The starting design was a 70-residue minibinder against a spore coat protein U domain-containing protein from Alphaproteobacteria. It lay with its third strand paired along a target strand and its second helix covering the neighbouring side chains. All structures and outcomes described here were computed, with each model judged at its binding interface, and none was measured.

Target sequence: MIGAILALVPSFAYSASGIVPFRGEVMSTCAITVDRAGTLAISPDYTILSSTQSGGMAGQVSILASGVGYSVSTSAPASFSSAPPTGNSHVTFASIYSASGATTALNVPGTTMTPLVSGLTDLSVDLTATKSSGVFQSGTYAADVIVTCE

Starting design: DKELVEKFYDRLKEKMPDVEISIKAEDRKKGLRVELYVENPVGNTVSMIINNLPEQDIDMLVDFVDSKLQ

Modelled complex:
Amino acid sequence: MIGAILALVPSFAYSASGIVPFRGEVMSTCAITVDRAGTLAISPDYTILSSTQSGGMAGQVSILASGVGYSVSTSAPASFSSAPPTGNSHVTFASIYSASGATTALNVPGTTMTPLVSGLTDLSVDLTATKSSGVFQSGTYAADVIVTCE
Amino acid sequence: DKELVEKFYDRLKEKMPDVEISIKAEDRKKGLRVELYVENPVGNTVSMIINNLPEQDIDMLVDFVDSKLQ
């Protein structure tokens, strides 16, 4: 004779669920280095100093982006950082850039943003300074273009 | 943050023991902004601006600097 052992324990079985949060962050970098300073050359009528004139050279910049979401642009200066007297009178500046490597773009107006592809992008940066009145006098001229990765 | 900058410096020195290094760092909303200047004994230089410095990218950036020093 085997006695049945019935435990009258109410089963409180009910489904339970919990939220286990997971968080992650994908971070990336944009690094800029100048490989070569540009050279401005004078036009025959002495009204233009430009890297695109005969004897001029574009500036060269390397940009390394480890991920996506960065864009590049350039900013032309408002004036020469160094010039002979009157060298900054009646002058305007324009920059353009071209990109090759991971990112390609041709003759982009300086302030126009170009999205960067991840990897190494080479920029060629041109600067043109134009006298609207008078001519560039002899002497040494210097100007800076700002390259921004944001 | 200072620990990340110290790690970057140490990795630069590990890869390029004979260089002079100047690092200026600024905490920014989007991450650490770094201005780097490196000069080797023969006078080749690198000036680099880094808009964000995640720890995972340090070795890639060190190799990039090395490639530019010649």
């Amino acid at each position: 004779m085997i006695g049945a052992i019935l435990a009258l324990v109410p089963s409180f079985a009910y489904s339970a669920s919990g939220i286990v949060p997971f968080r992650g962050e994908v971070m990336s970098t944009c690094a800029i280095t100048v490989d070569r300073a540009g050279t401005l050359a004078i036009s025959p009528d002495y009204t233009i100093l430009s890297s695109t004139q005969s004897g001029g050279m574009a500036g060269q910049v390397s940009i390394l982006a480890s991920g996506v979401g960065y864009s590049v642009s350039t900013s032309a200066p408002a004036s020469f950082s160094s010039a002979p007297p009157t060298g900054n009178s009646h002058v305007t500046f324009a920059s353009i850039y071209s990109a090759s490597g991971a990112t390609t773009a041709l003759n982009v107006p300086g302030t126009t943003m170009t999205p960067l592809v991840s990897g190494l992008t080479d920029l060629s940066v041109d600067l043109t300074a134009t006298k609207s009145s008078g001519v560039f006098q002899s002497g040494t001229y210097a100007a800076d273009v700002i390259v921004t990765c944001e | 943050d200072k620990e990340l900058v110290e790690k970057f410096y140490d990795r630069l020195k590990e890869k390029m023991p004979d260089v002079e290094i100047s690092i200026k760092a600024e905490d920014r909303k989007k991450g650490l902004r770094v201005e780097l200047y490196v000069e080797n004994p023969v006078g080749n230089t690198v000036s680099m601006i880094i808009n964000n410095l995640p720890e995972q990218d340090i070795d890639m950036l060190v190799d990039f600097v090395d490639s530019k020093l010649q």

The binder's strand, Ser47 to Asn51, ran beside target Cys30 to Thr33, and the following loop met target Met27 to Thr29. From the helix, Asp57 hydrogen bonded to target Thr29 and Ser66, Phe64 covered a patch around target Leu64, and Lys68 formed a salt bridge with target Asp35. Each new design was built on, and compared with, the best so far, called the template. Substitutions are always in the binder.

The first design combined Asn52Leu, Asp57Ile and Phe64Ala. Asn52 had hydrogen bonded to target Ser28 and Thr29, Asp57 to Thr29 and Ser66, and Phe64 had rested against target Ala31, Thr33, Ser62, Leu64 and Leu120. Predicted affinity fell sharply, and the binder could not be placed reliably. Removing two polar side chains and the large ring together probably cost too much of the interface.

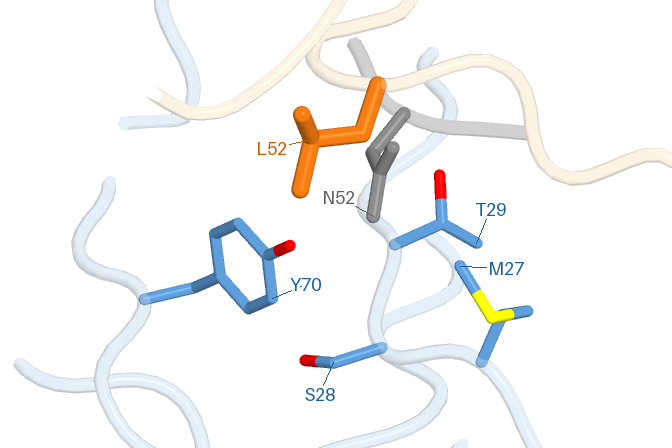
Asn52Leu near target Met27, Ser28, Thr29 and Tyr70, with the old side chain in gray, the new one in orange and target residues in blue. Dashes in these pictures mark polar contacts in a single prediction; a bond that most other predictions lack is treated as absent in the text.

Ser47Trp, Asp57Leu and Lys68Ser came next. Ser47 had made a backbone hydrogen bond to target Thr33, Asp57 had linked Thr29 and Ser66, and Lys68 had reached Thr33, Asp35 and Ser62. The design was predicted to bind more weakly. Trp47 kept the backbone bond, but Leu57 lay against target Met27 to Thr29 without hydrogen bonding, and Ser68 only grazed Thr33. The lost polar contacts were the likely cost.

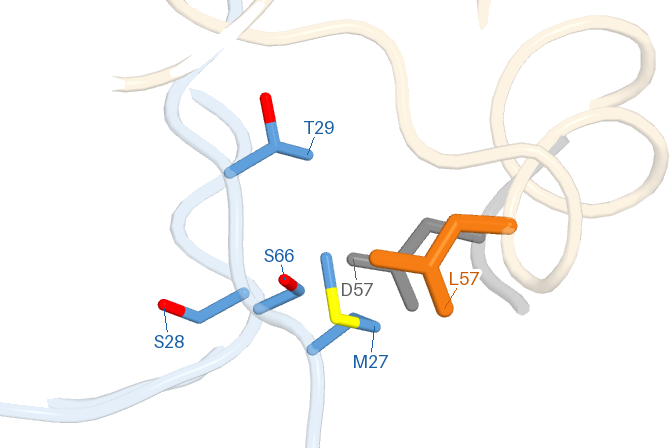
Asp57Leu beside target Met27, Ser28, Thr29 and Ser66.

Asn52Gln, Asp57Ser and Phe64Met returned to the residues that bonded to the target's Ser28–Thr29 loop and covered its Leu64 patch. This design was inferior by the score. Gln52 preserved the bonds of Asn52, whereas Ser57 hardly reached target Thr29 or Ser66, and Met64 retained only Ser62 and Leu64. Serine seemed too short for its place, and methionine too narrow to replace a ring.

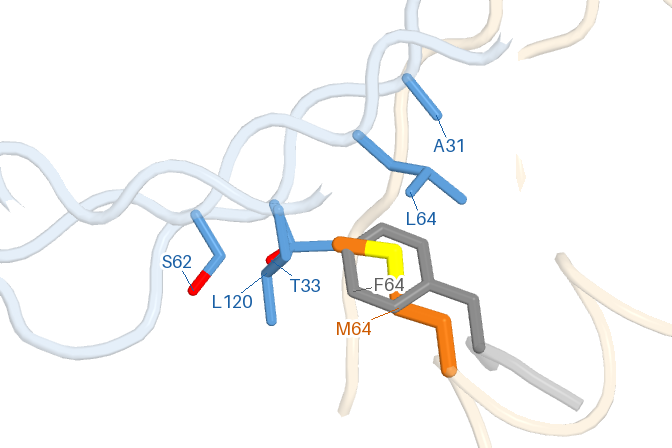
Phe64Met among target Ala31, Thr33, Ser62, Leu64 and Leu120.

Another design carried Ile49Phe, Gln56Leu and Lys68Arg. Ile49 had paired with target Ile32 through the backbone, Gln56 had bonded to the backbone of target Met27, and Lys68 had made the salt bridge. Binding was predicted to be much weaker. Phe49 kept the pairing and Arg68 the bridge, though not the bond to target Ser62. Leu56 lay against target Arg23 and Glu25, and binder Asp57 lost its hold on target Thr29, which may have mattered most.

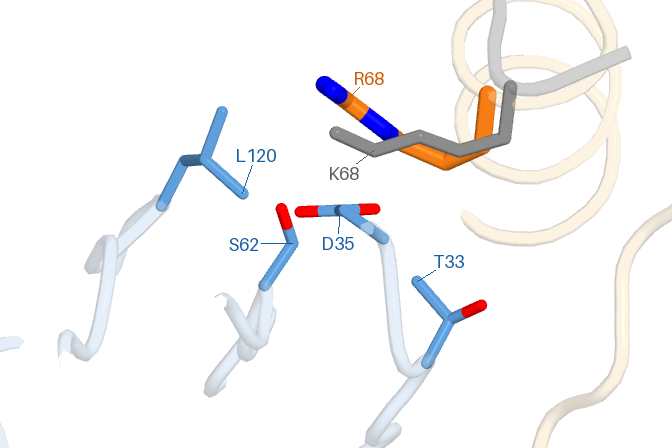
Lys68Arg with target Thr33, Asp35, Ser62 and Leu120.

Ile49Trp, Asn52Lys and Pro54Asn altered the strand residue paired with target Ile32, the loop residue bonded to Ser28 and Thr29, and the proline resting on Met27 and Ser28. Predicted affinity rose, and this design became the template. Trp49 kept the strand pairing, while Lys52 gave up the Ser28 bond and leaned against target Tyr70. Both Asn54 and Asp57 gained hydrogen bonds to target Thr29. Firmer bonding around that threonine was a plausible cause, although no substitution could be credited alone.

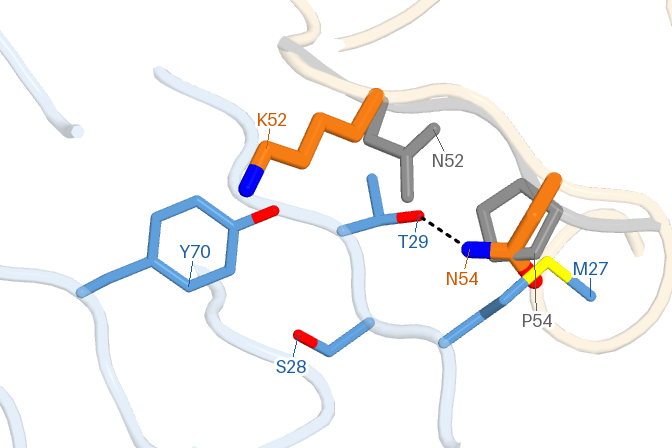
Asn52Lys and Pro54Asn near target Met27, Ser28, Thr29 and Tyr70.

On this template, Lys52Asn, Asn54Leu and Leu61Met were made together. Lys52 had contacted target Thr29 and Tyr70, Asn54 had contacted Met27 and Thr29, and Leu61 only Thr29. The design was predicted to bind more tightly and was carried forward, with Trp49, as the template. Asn52 restored the bond to target Ser28. Leu54 covered Met27 and Ser28 and bonded to Thr29 through its backbone, which has an amide hydrogen that proline lacks. Met61 extended to target Ala31 and Leu64, suggesting that its longer, flexible chain filled the space better.

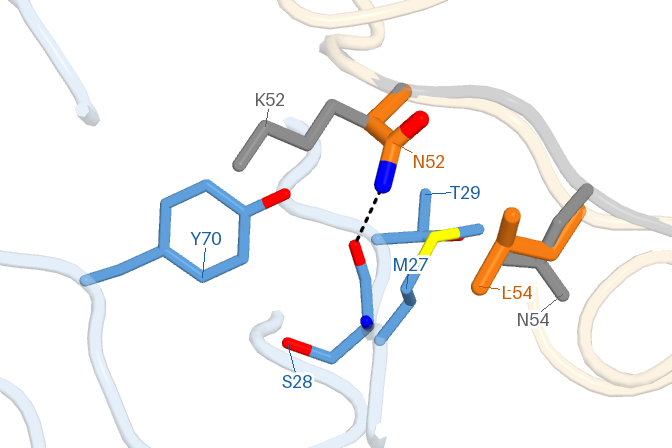
Asn54Leu and Lys52Asn beside target Met27, Ser28, Thr29 and Tyr70.

Leu53Tyr, Gln56Leu and Lys68Arg followed. Leu53 and Gln56 had only brushed target Thr29 and Met27, respectively, while Lys68 had held Thr33, Asp35 and Ser62. The design was far inferior by the score. Arg68 kept those partners, and Tyr53 added bonds to target Ser28 and Tyr70. However, binder Leu54 and Asp57 each lost a hydrogen bond to target Thr29, so the new loop contacts apparently displaced more valuable ones.

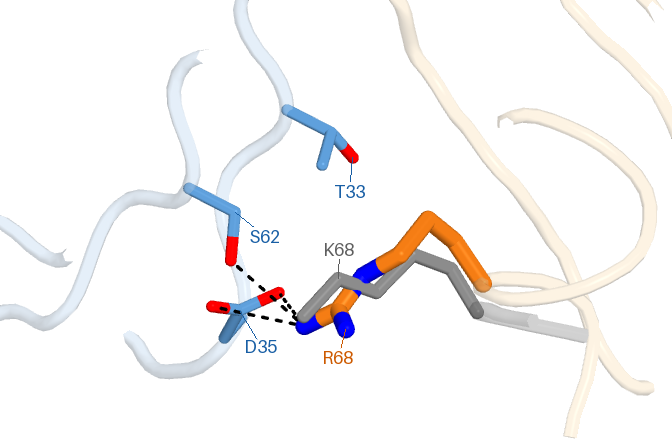
Lys68Arg alongside target Thr33, Asp35 and Ser62.

Met48Ile, Ile50Lys and Met61Phe changed three residues that all touched target Ala31, with Met48 also meeting Thr33, and Met61 meeting Thr29 and Leu64. Predicted affinity dropped steeply, and no dependable binding arrangement emerged. A charge and a rigid ring may have been hard to accommodate in this close, nonpolar cluster.

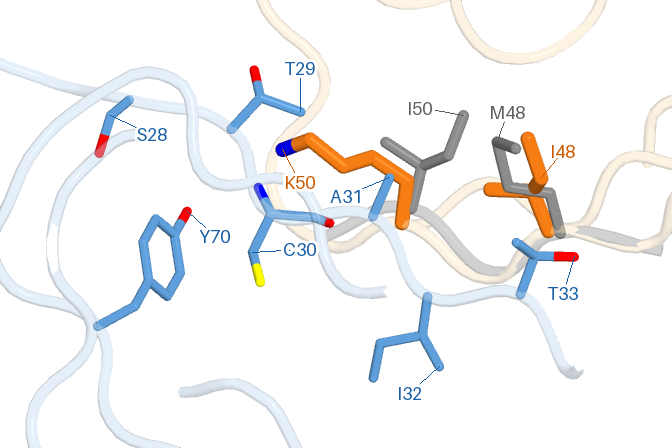
Ile50Lys and Met48Ile laid onto the template's pose, with target Ser28 to Thr33 and Tyr70.

The next design had Met48Asn, Asn51Ser and Lys68Asn. Met48 had covered target Ala31 and Thr33, Asn51 had bonded to the backbones of Cys30 and Cys149, and Lys68 had reached Asp35 and Ser62. It was predicted to bind much more weakly. Asn48 traded its packing for a bond to target Ile32, Ser51 kept only the Cys30 pairing, and Asn68 touched only Thr33. The shorter side chains probably left the strand pairing with too little support.

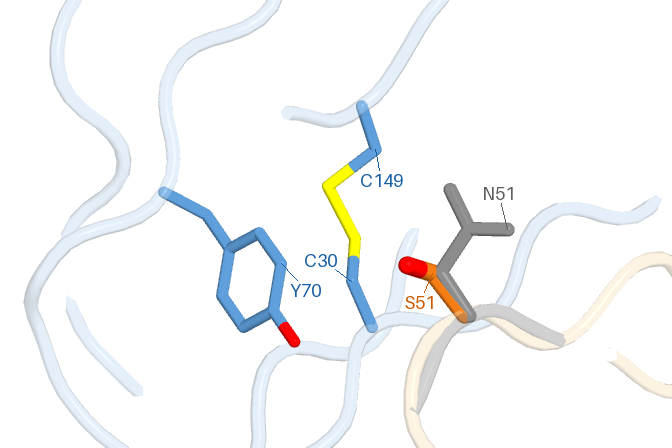
Asn51Ser near target Cys30, Tyr70 and Cys149.

Pro41Phe, Trp49Glu and Asp57Val replaced a proline with no lasting target contact, the tryptophan paired with target Ile32, and the aspartate bonded to Thr29 and Ser66. Predicted affinity fell a long way. Phe41 also stayed clear of the target, and Glu49 kept the backbone pairing. Val57 merely rested on target Thr29, and binder Leu54 lost its bond there too. Valine's inability to accept a side-chain hydrogen bond was a likely contributor.

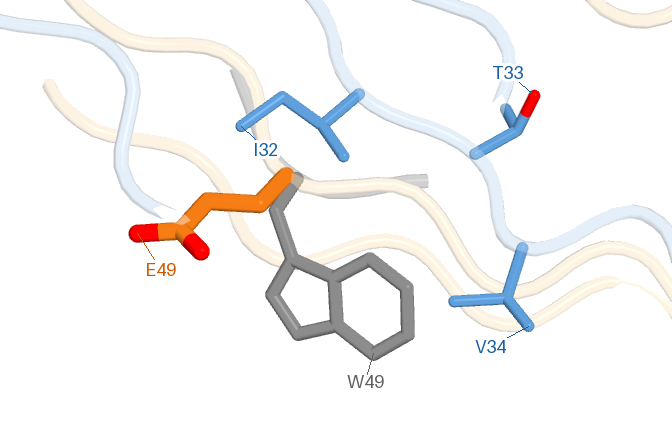
Trp49Glu beside target Ile32, Thr33 and Val34.

Asp57Thr, Met61Leu and Ser67Glu were then combined. Asp57 had tied target Thr29 to Ser66, Met61 had spanned Thr29, Ala31 and Leu64, and Ser67 had made no persistent contact. The result was inferior by the score. Thr57 still bonded to target Thr29 but lost its backbone and Ser66, and binder Leu54 lost its Thr29 bond. Leu61 reached only Thr29, and Glu67 found no partner. A hydroxyl seemed to be only a partial substitute for the carboxylate.

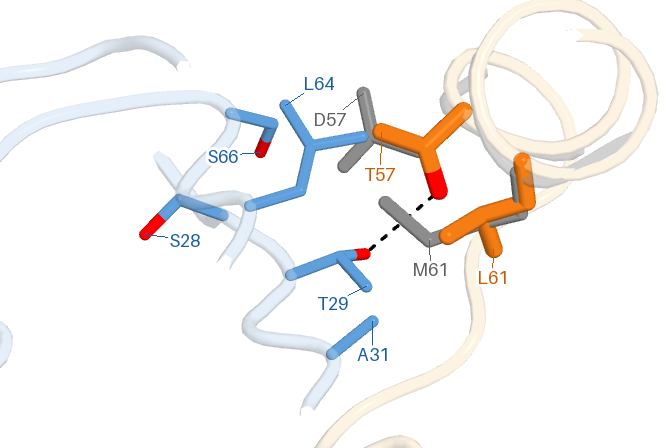
Asp57Thr and Met61Leu with target Ser28, Thr29, Ala31, Leu64 and Ser66.

Leu53Arg, Phe64Leu and Lys68Gln affected the leucine that skimmed target Thr29, the ring over the target's Leu64 patch and the lysine paired with Asp35. The design was predicted to bind far more weakly, and its position on the target was uncertain. Shrinking the ring while removing the salt bridge may have loosened that end of the helix.

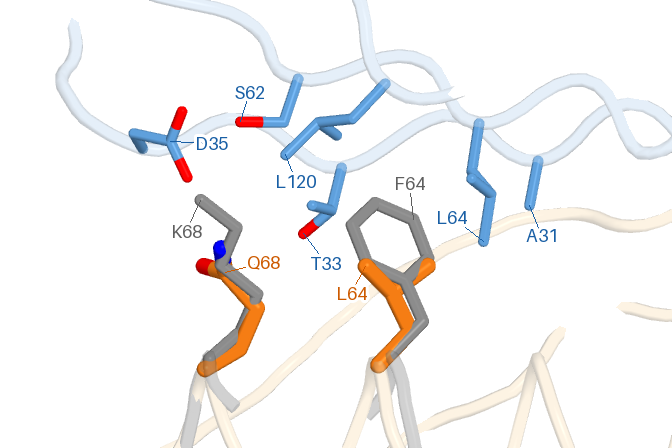
Phe64Leu and Lys68Gln laid onto the template's pose, with target Ala31, Thr33, Asp35, Ser62, Leu64 and Leu120.

Gln56Arg, Asp57Ala and Phe64Met all lay in the helix, where Gln56 had glanced off target Met27, Asp57 had bonded to Thr29 and Ser66, and Phe64 had stretched from Ala31 to Leu120. Predicted affinity declined greatly. Arg56 gained a bond to the backbone of target Met27, but Ala57 made no hydrogen bonds and Met64 missed Ala31 and Leu120. Binder Ser47 also lost its bond to target Thr33, as in the earlier Met64 design, hinting that the ring helped seat the strand.

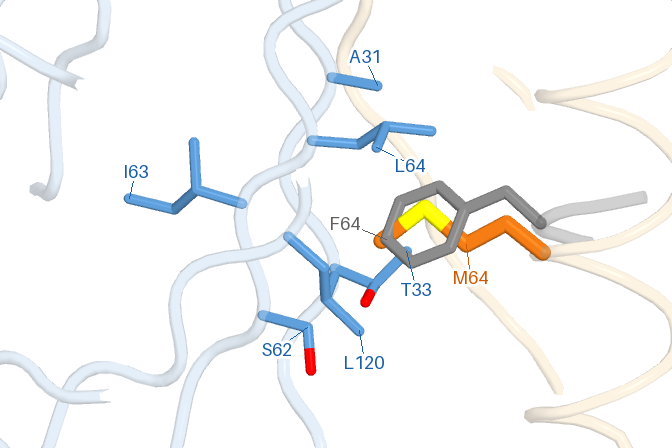
Phe64Met among target Ala31, Thr33, Ser62, Ile63, Leu64 and Leu120.

Lys30Gln, Ile50Leu and Leu53Lys replaced residues with modest contacts: Lys30 had grazed target Glu150, Ile50 had rested on Ala31, and Leu53 had brushed Thr29. The design was much inferior by the score and gave no trustworthy model of the complex. The old contacts did not explain so large a loss.

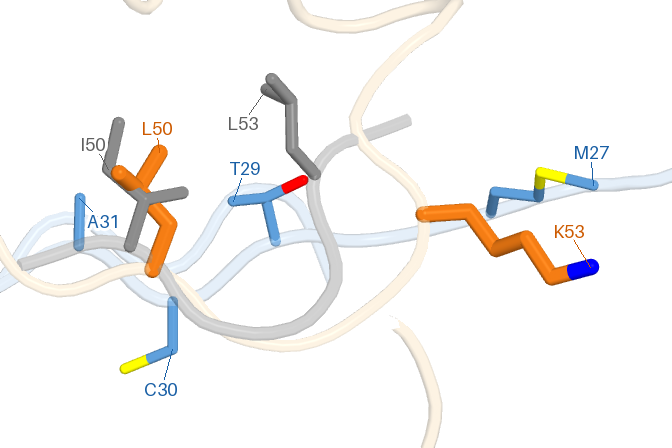
Ile50Leu and Leu53Lys near target Met27, Thr29, Cys30 and Ala31.

Asn52Tyr, Leu53His and Leu54Thr rebuilt the loop. Asn52 and Leu54 had each contacted target Ser28 and bonded to Thr29, which Leu53 had only skimmed. Binding was predicted to be far weaker. His53 bonded to target Ser28 and Tyr70, but Tyr52 simply lay against Thr29, and Thr54 touched only Met27. As with Tyr53, new contacts from position 53 came with lost Thr29 bonds, apparently a poor exchange.

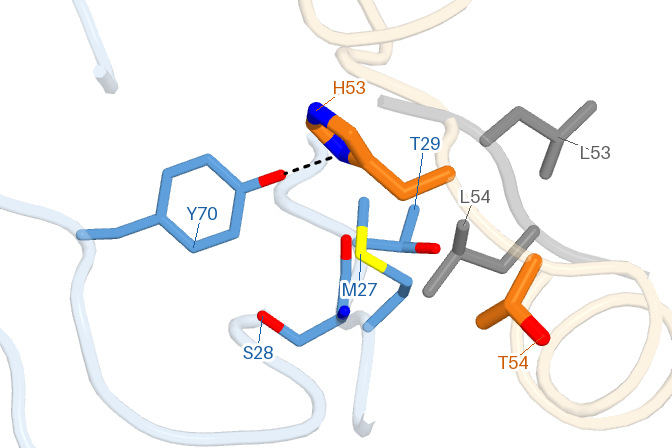
Leu53His and Leu54Thr with target Met27, Ser28, Thr29 and Tyr70, the old binder laid onto the new pose.

Ser47Glu, Met48Gln and Asp57His changed the serine bonded to target Thr33, the methionine over Ala31 and Thr33, and the aspartate between Thr29 and Ser66. Predicted affinity fell heavily, and the model did not settle on a credible placement. Histidine may have fitted the aspartate's site poorly, while glutamine made a nonpolar contact polar.

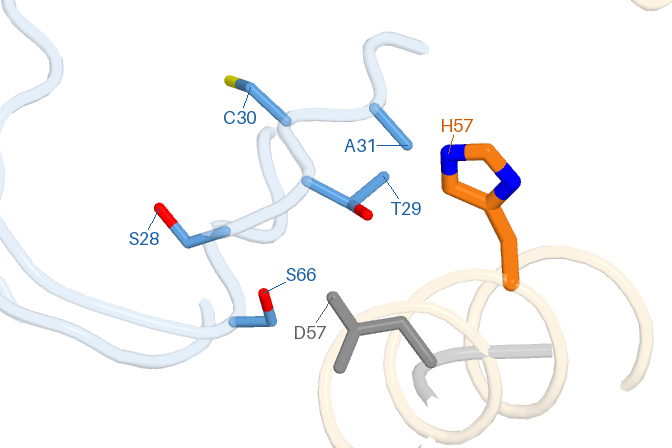
Asp57His laid onto the template's pose, with target Ser28 to Ala31 and Ser66.

Leu54Pro, Met61Leu and Phe64Trp were also tried. Leu54 had contacted target Met27 to Thr29, Met61 had reached Thr29, Ala31 and Leu64, and Phe64 had covered the adjoining patch. The design was predicted to bind much more weakly. Trp64 kept the whole patch and added target Ile63, but Leu61 made only faint contact. Pro54 could not donate a backbone hydrogen bond to target Thr29, and binder Asp57 lost its bonds to that residue as well. Wider coverage by the ring did not appear to compensate.

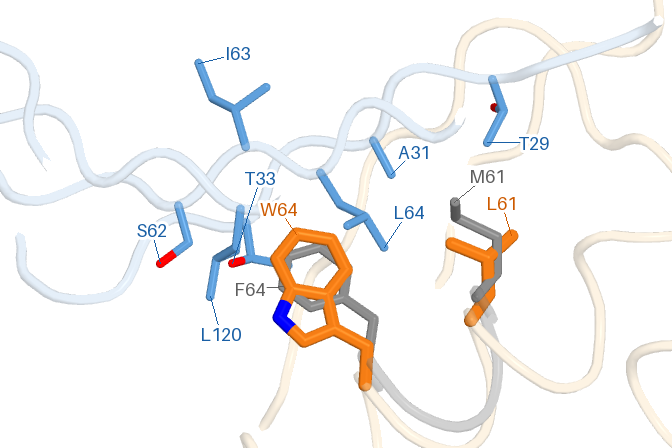
Phe64Trp and Met61Leu with target Thr29, Ala31, Thr33, Ser62, Ile63, Leu64 and Leu120.

The best design overall was the template carrying Ile49Trp, Pro54Leu and Leu61Met relative to the start, with Asn52 restored. Its interface was modelled with confidence, and it was predicted to bind far more tightly than the starting design.

Final design: DKELVEKFYDRLKEKMPDVEISIKAEDRKKGLRVELYVENPVGNTVSMWINNLLEQDIDMMVDFVDSKLQ

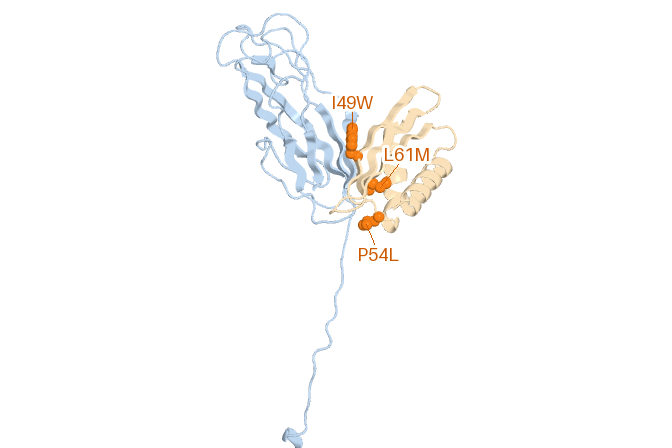
The final complex, with the target in pale blue, the binder in pale orange and the side chains that differ from the start as orange spheres.

Against this target, the predictions favored a strand paired with target Cys30 to Thr33, together with a network of hydrogen bonds around target Thr29. The network drew on the binder's Asp57 carboxylate, which also reached target Ser66, and on the backbones of Asn52 and Leu54. Nonpolar Met48, Ile50 and Met61 enclosed target Ala31, Phe64 supplied a broad ring over target Leu64 and its neighbours, and Lys68 offered a long, positive side chain to target Asp35. Trp49 bonded through its backbone, so its contacts did not show what the ring contributed.

The predictions disfavored every design that replaced Asp57, Phe64, Lys68, Met48, Ile50 or Leu53, although these substitutions always came with others and their separate costs remained unknown. The changes to avoid were chiefly those that shortened the side chains reaching across the site, put polar groups against target Ala31, or gained peripheral contacts at the expense of hydrogen bonds to target Thr29.